Client: One arginine on my target lies against three loops of my antibody Fv. The target is the bacterial small ribosomal subunit protein bS6.

Target sequence: MPIYESIFVCPPDLSTEELEELARKFEKIITQGQGKVISCNKLGRRKLGYEIKGYKEGFMYCLNFNSPPTLIAELEKNYRVTDKVIRHLIVKVDKKKLKEEKATSEESKDEEGKESPTSDV

Starting Fv: VH: QVQLVQSGAEVKKPGSSVKVSCKASGGTYDYSDASWVRQAPGQGLEWMGGIFKLLDMENYAQKFQGRVTITADESSAYMELSSLRSEDTAVYYCATRNLVSLLFNYDYWGQGTLVTVSS VL: DIQMTQSPSTLSASVGDRVTITCRASQNVDNNLAWYQQKPGKAPNLLIYKASRLRTGVPSRFSGSGSGTEFTLTISSLQPDDLATYYCQQTYYDWTFGQGTKVEVK

Here is the predicted structure of the unmutated complex.
Amino acid sequence: MPIYESIFVCPPDLSTEELEELARKFEKIITQGQGKVISCNKLGRRKLGYEIKGYKEGFMYCLNFNSPPTLIAELEKNYRVTDKVIRHLIVKVDKKKLKEEKATSEESKDEEGKESPTSDV
Amino acid sequence: QVQLVQSGAEVKKPGSSVKVSCKASGGTYDYSDASWVRQAPGQGLEWMGGIFKLLDMENYAQKFQGRVTITADESSAYMELSSLRSEDTAVYYCATRNLVSLLFNYDYWGQGTLVTVSS
Amino acid sequence: DIQMTQSPSTLSASVGDRVTITCRASQNVDNNLAWYQQKPGKAPNLLIYKASRLRTGVPSRFSGSGSGTEFTLTISSLQPDDLATYYCQQTYYDWTFGQGTKVEVK
Repeated sequence: MPIYESIFVCPPDLSTEELEELARKFEKIITQGQGKVISCNKLGRRKLGYEIKGYKEGFMYCLNFNSPPTLIAELEKNYRVTDKVIRHLIVKVDKKKLKEEKATSEESKDEEGKESPTSDV
Repeated sequence: QVQLVQSGAEVKKPGSSVKVSCKASGGTYDYSDASWVRQAPGQGLEWMGGIFKLLDMENYAQKFQGRVTITADESSAYMELSSLRSEDTAVYYCATRNLVSLLFNYDYWGQGTLVTVSS
Repeated sequence: DIQMTQSPSTLSASVGDRVTITCRASQNVDNNLAWYQQKPGKAPNLLIYKASRLRTGVPSRFSGSGSGTEFTLTISSLQPDDLATYYCQQTYYDWTFGQGTKVEVK
């Protein structure tokens, strides 16, 4: 089953309860669509490059999940109709890229010859 | 596989500007933000700001608001700091965080760029 | 700005000691807290993200705990390779670093 990552952005002035309810809503949509939530991560508050729906900032959540591809249309529909979602994206995780990132992390640990410049003047 | 290579050291006069570049090579970069962190001699790490290009979002530390501009293209990020003062002498690092691959949360840092501001 | 305060500023310990570094946020940052290790002349290296999750390749003697405003980094048995300066970083809003904790060998 494919792995997806989805980020949704919500108003920064929602209460903690409202934020958690929103996250639970989308997690439930995923599980009801025969998906499995791997993680939900609060990425924090960010400024927007331009104002969207009257907001200059947004609070970002990231959902990682497995699902059938047919779920993605339903999740996207629910993002679009939810007033408290000001921006979103859904990306399919390339399992080959995921393996490459893992290997790169291990290899960069053994890298030699690079040093940070010092500020001793 | 992702490597960040920064532009070389610079010596600048007070009142001028500096633009440091950071080029990513290899790996997956499409979903990363670009952050800039500096470290003055004998001092701690200081976050300057960052952009999350894929979502068109950006943050700047209050201390640098109005003096710093962070931009990116498909393979590179840039940090421009204006109105330089002697206290801006520091090593400037670019860093990327791959938010889309949260299962592994890999942070990659450039080698650093020494900027010396002297009169 | 969310301020991050580390304690202690400097720590002397022997190889094999258990080392604990604390980090306090001025506001709730949930679990959006990272720990970095920096050796002299090198770029910082991520150890822990999301307060308690070990980055791939980091030795298991490192661990993190806490949430909200109080966080700890623990090295269960200090090794010579662990001599470095350690920084906490919150990523909840306008990312900020702690002032650092330098770990030295007695």

Consultant: That is R46, in a basic stretch beside a hydrophobic patch of strands. Numbering is sequential along each chain; antibody residues carry VH or VL, and the rest are the target's. All structures and changes in binding here are predictions, not measurements.

Client: Is binding preserved, improved, or reduced following VL N32L?

Consultant: Improved, by prediction, so this mutant becomes the baseline. The CDR-L1 asparagine hydrogen-bonds to the K42 backbone, whereas leucine rests against K42 and the pose shifts. A lysine's long hydrocarbon stem may suit a nonpolar neighbour.

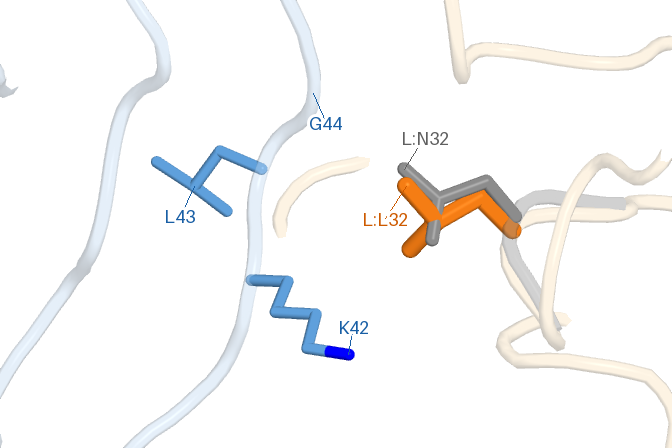
VL N32L near K42, L43 and G44, with the old side chain gray and overlaid on the new pose, the new one orange and target residues blue. Throughout, dashed lines are the polar contacts of just the one model drawn; some don't hold up in repeat predictions, and the text doesn't count them.

Client: In which direction does VH Y108N push binding?

Consultant: Nowhere much; predicted binding stays put, and so does the baseline. This CDR-H3 tyrosine hydrogen-bonds to E101, while the shorter asparagine finds no lasting partner. That bond seems dispensable here, though VH L55 gains a contact with V9 that might compensate.

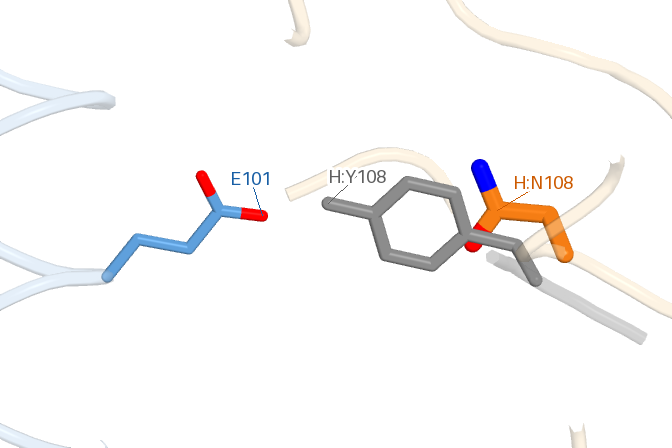
VH Y108N beside E101.

Client: What consequence does VL L32F/Y93W have?

Consultant: Predicted binding becomes much weaker, and both swaps are dropped. Phenylalanine reaches L43 as well as K42. Tryptophan in CDR-L3 adds K47 but gives up the tyrosine's hydrogen bond to E57. The pose moves and VH F104 loses L43 and C62, so the larger rings may displace CDR-H3, though neither can be blamed alone.

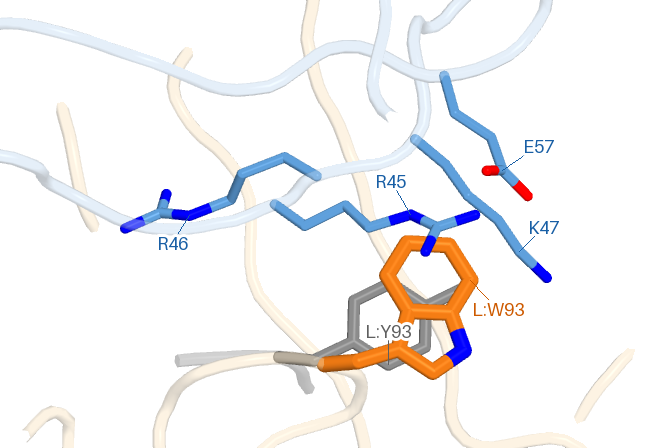
VL Y93W with R45, R46, K47 and E57.

Client: Does VL R53K/Y93Q preserve, improve, or reduce binding?

Consultant: It roughly preserves it in the model, and the baseline stands. Neither basic residue at VL 53, in CDR-L2, holds a steady contact. Glutamine loses E57 but lies along R45 and hydrogen-bonds to it, perhaps trading one polar partner for another.

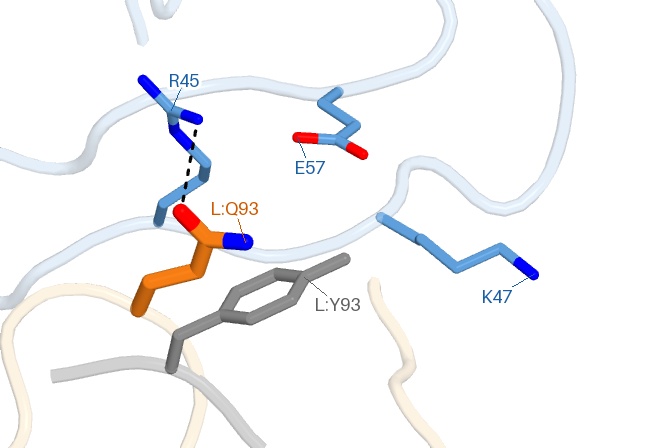
VL Y93Q with R45, K47 and E57.

Client: Which way does VH F104W/VL L32W push binding?

Consultant: Downward, the prediction says, so neither stays. The CDR-H3 tryptophan keeps L43 but loses C62. The CDR-L1 tryptophan touches K42 and L43 and hydrogen-bonds to the K42 backbone, yet the pose shifts and VH L54 and VH L55 lose L89 and I7, respectively. Two bulky rings around L43 may be too much.

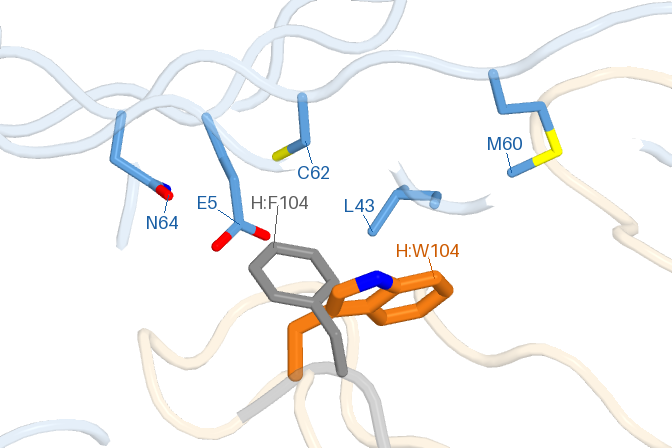
VH F104W among E5, L43, M60, C62 and N64.

Client: What does VL T56S do to binding?

Consultant: Essentially nothing, as computed, and the baseline keeps threonine. Serine still touches T104 from CDR-L2 but loses the hydrogen bond to it. That bond may matter little, or a new salt bridge from VL R53 to E115 may offset it.

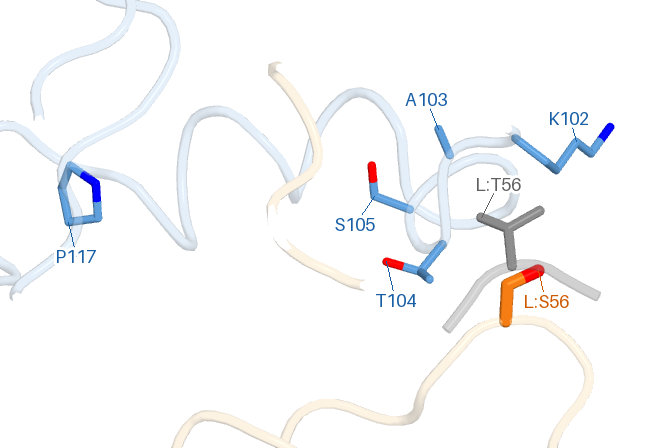
VL T56S near K102, A103, T104, S105 and P117.

Client: Is binding preserved, improved, or reduced with VH L102E/L103G?

Consultant: Improved in the prediction, and both swaps enter the baseline. VH L102 touches N64 and L98, but its replacement has no steady contact; glycine grazes N41, where leucine holds nothing. In the shifted pose, VH L99 gains V93 and VH V100 gains N64 and V93. I infer that CDR-H3 settles differently, without knowing which swap is responsible.

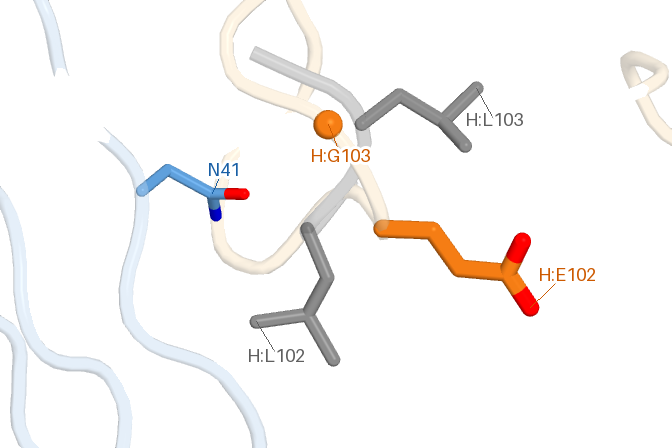
VH L102E/L103G near N41, with the old binder overlaid on the new pose.

Client: In which direction does VH L55F/VL Y92R move binding?

Consultant: Sharply downward in the model, so the baseline is unchanged. Phenylalanine in CDR-H2 adds H88 to the leucine's neighbours but loses the backbone hydrogen bond to R87. Arginine in CDR-L3 keeps the backbone pairing with R45 but loses the tyrosine's contact with F59. The pose shifts, and VL D30 loses its salt bridge to K42. Positive charge beside this basic stretch may hurt, although the swaps are not separated.

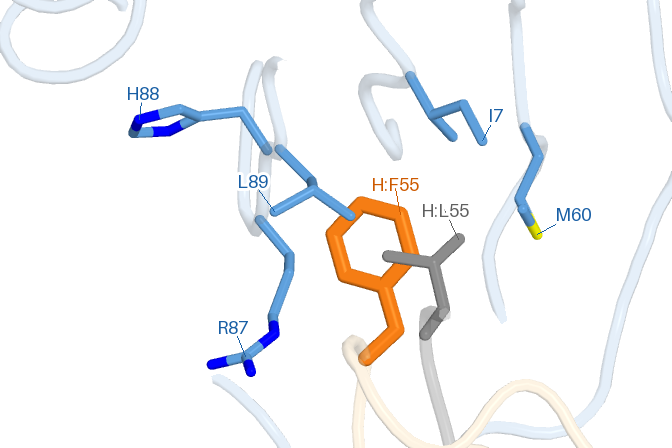
VH L55F among I7, M60, R87, H88 and L89.

Client: What consequence does VH V100L/VL W95Y have?

Consultant: Binding is predicted to become stronger, and this mutant is the new baseline. Valine touches N64 and V93; in a shifted pose, leucine nestles against I3, N64 and L98, with backbone hydrogen bonds to E5 and N64. In CDR-L3, tyrosine lies against R46 and hydrogen-bonds to it, where the baseline's tryptophan has no steady contact. Either or both could supply the gain.

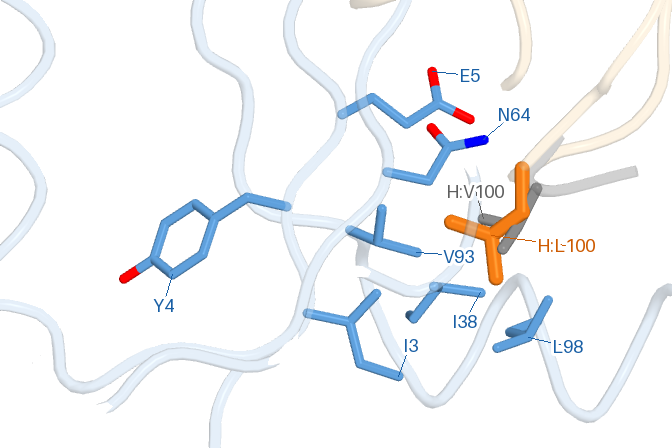
VH V100L among I3, Y4, E5, I38, N64, V93 and L98.

Client: Does binding hold, improve, or fall following VH L99R?

Consultant: It is expected to fall, so leucine stays. Leucine lies against K97, L98 and E101 in a helix, with a backbone hydrogen bond to E101. Arginine abandons these for V93 and a salt bridge to E5, while VH F104 loses I7 and C62. The charge pair apparently cannot repay the lost packing.

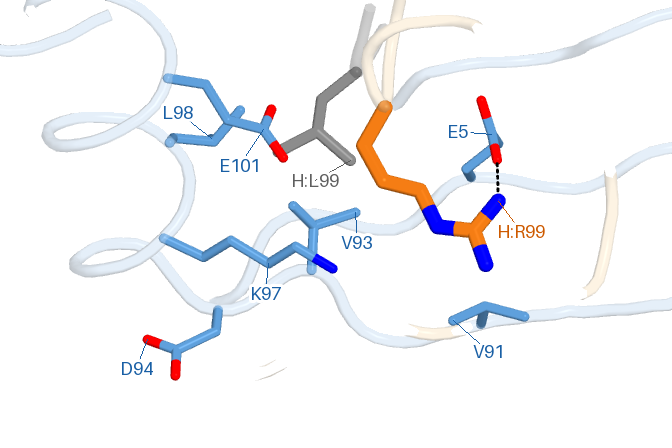
VH L99R with E5, V91, V93, D94, K97, L98 and E101.

Client: Where does VH N59E push binding?

Consultant: Downward, by prediction, and the swap is discarded. Glutamate still touches K47 but forms no salt bridge, and the asparagine's hydrogen bond to the K47 backbone disappears. Asparagine's amide can donate to a backbone carbonyl and glutamate cannot, which may explain it.

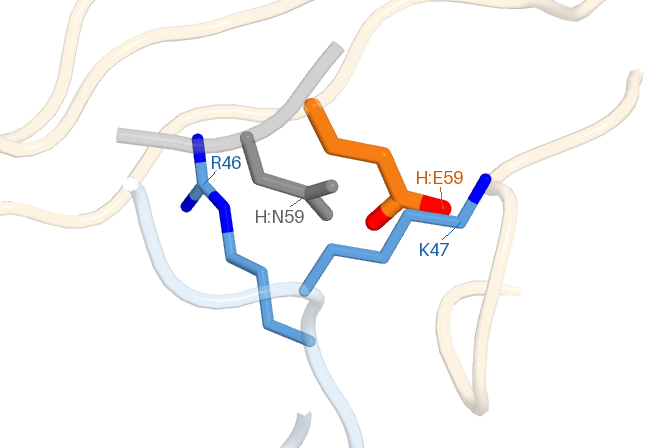
VH N59E beside R46 and K47.

Client: What effect does VH Y31M have on binding?

Consultant: Modelled binding becomes weaker, so tyrosine remains. Its ring rests on V91 from CDR-H1, whereas methionine finds no stable contact and the pose shifts. A flexible chain seems a poor substitute for that broad, rigid surface.

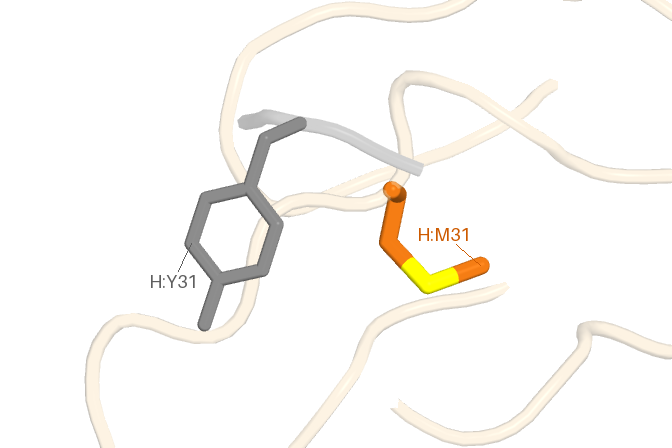
VH Y31M, with the old binder overlaid on the new pose and no target residue close enough to draw.

Client: Is binding preserved, improved, or reduced following VH G27W/L55I?

Consultant: Reduced, as computed, and neither is kept. The CDR-H1 glycine makes a backbone hydrogen bond to K97, while tryptophan has no steady contact. Isoleucine retains I7 and L89 but loses H88 and the backbone bond to R87. Either swap may disturb the backbone placement those bonds need.

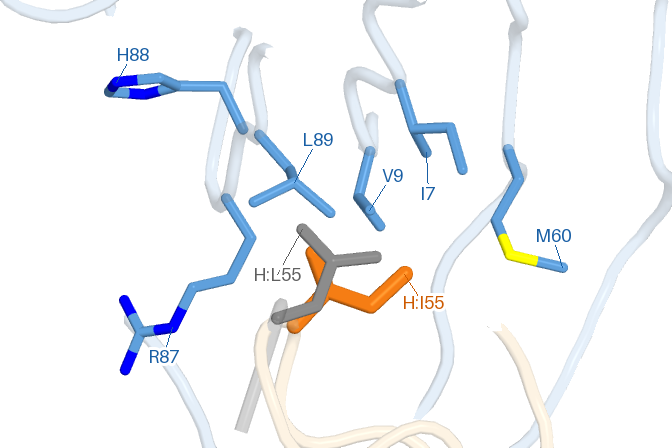
VH L55I among I7, V9, M60, R87, H88 and L89.

Client: In which direction does VH G26Y/VL Y93N push binding?

Consultant: Far downward in the prediction, leaving the baseline as it is. Tyrosine in CDR-H1 leans on K97, which glycine only brushes. Asparagine hardly reaches R45, giving up the packing against R45, K47 and E57 and the hydrogen bond to E57. The pose shifts too. Since glutamine is tolerated in an earlier baseline, asparagine may be too short, but VH G26Y could also be responsible.

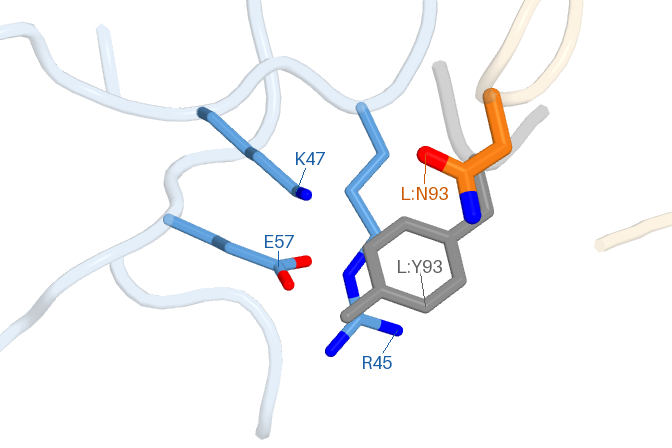
VL Y93N with R45, K47 and E57.

Client: What consequence does VH L100M have?

Consultant: Predicted binding becomes weaker, so leucine is retained. Methionine keeps I3, N64 and L98 and adds V93, but the backbone hydrogen bond to N64 goes as the pose shifts. Leucine's branched shape may seat the loop better, even though methionine reaches further.

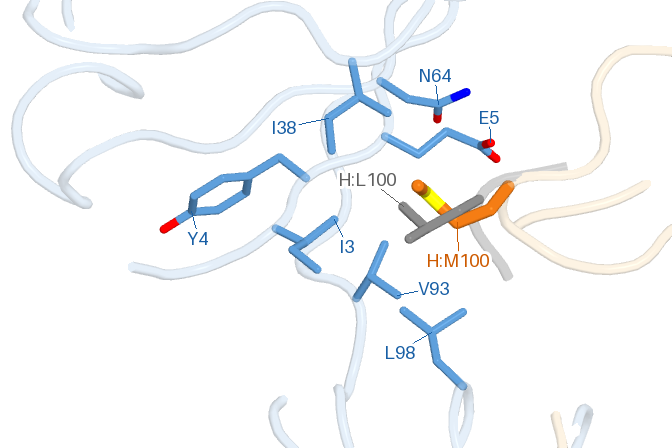
VH L100M among I3, Y4, E5, I38, N64, V93 and L98.

Client: Does VH E102T/Y108K preserve, improve, or reduce binding?

Consultant: It reduces it in the model, and both are dropped. In this baseline, glutamate lies against S39 and N41, and tyrosine touches and hydrogen-bonds to E101. Neither replacement holds a contact, even lysine with its opposite charge to E101, and the pose moves. The earlier tolerance of VH Y108N hints at VH E102T as the cause, but the background and the replacement both differ.

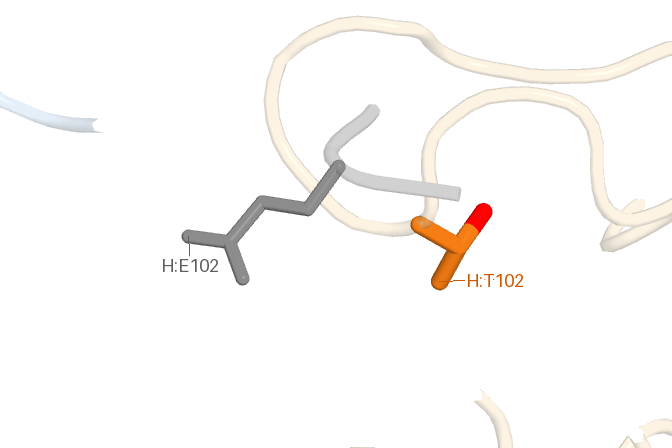
VH E102T, with the old binder overlaid on the new pose and no target residue near enough to draw.

Client: Which design is best overall?

Consultant: The one carrying VH V100L/L102E/L103G and VL N32L/W95Y. Its predicted binding is far better than the starting design's, and its interface is modelled with confidence.

Final Fv: VH: QVQLVQSGAEVKKPGSSVKVSCKASGGTYDYSDASWVRQAPGQGLEWMGGIFKLLDMENYAQKFQGRVTITADESSAYMELSSLRSEDTAVYYCATRNLLSEGFNYDYWGQGTLVTVSS VL: DIQMTQSPSTLSASVGDRVTITCRASQNVDNLLAWYQQKPGKAPNLLIYKASRLRTGVPSRFSGSGSGTEFTLTISSLQPDDLATYYCQQTYYDYTFGQGTKVEVK

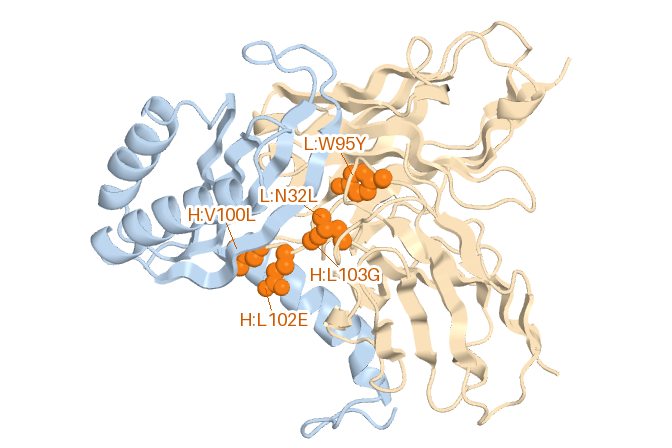
The final complex, with the target pale blue, the binder pale orange and side chains that differ from the start as orange spheres.

Client: So what does this target want from a binder?

Consultant: The predictions favor well-fitted hydrophobic side chains across the strands and adjoining helix: leucine at VH 99 against K97, L98 and E101, leucine at VH 100 against I3 and N64, and tyrosine at VH 31 on V91. They also favor keeping VH L55 and VH F104 around I7, and leucine at VL 32, though the evidence against alternatives there comes largely from paired swaps. Glutamate and glycine at VH 102 and 103 are favored as a pair.

Along R45, R46 and K47, they favor hydrogen bonding, much of it to the backbone, with asparagine at VH 59 and tyrosines at VL 92, 93 and 95; glutamine appears tolerable at VL 93. They argue against methionine at VH 31 or 100, and against trading packing or a backbone bond for a seemingly complementary charge. Less certainly, they discourage larger rings around L43 and bulky replacements for the glycines at VH 26 and 27.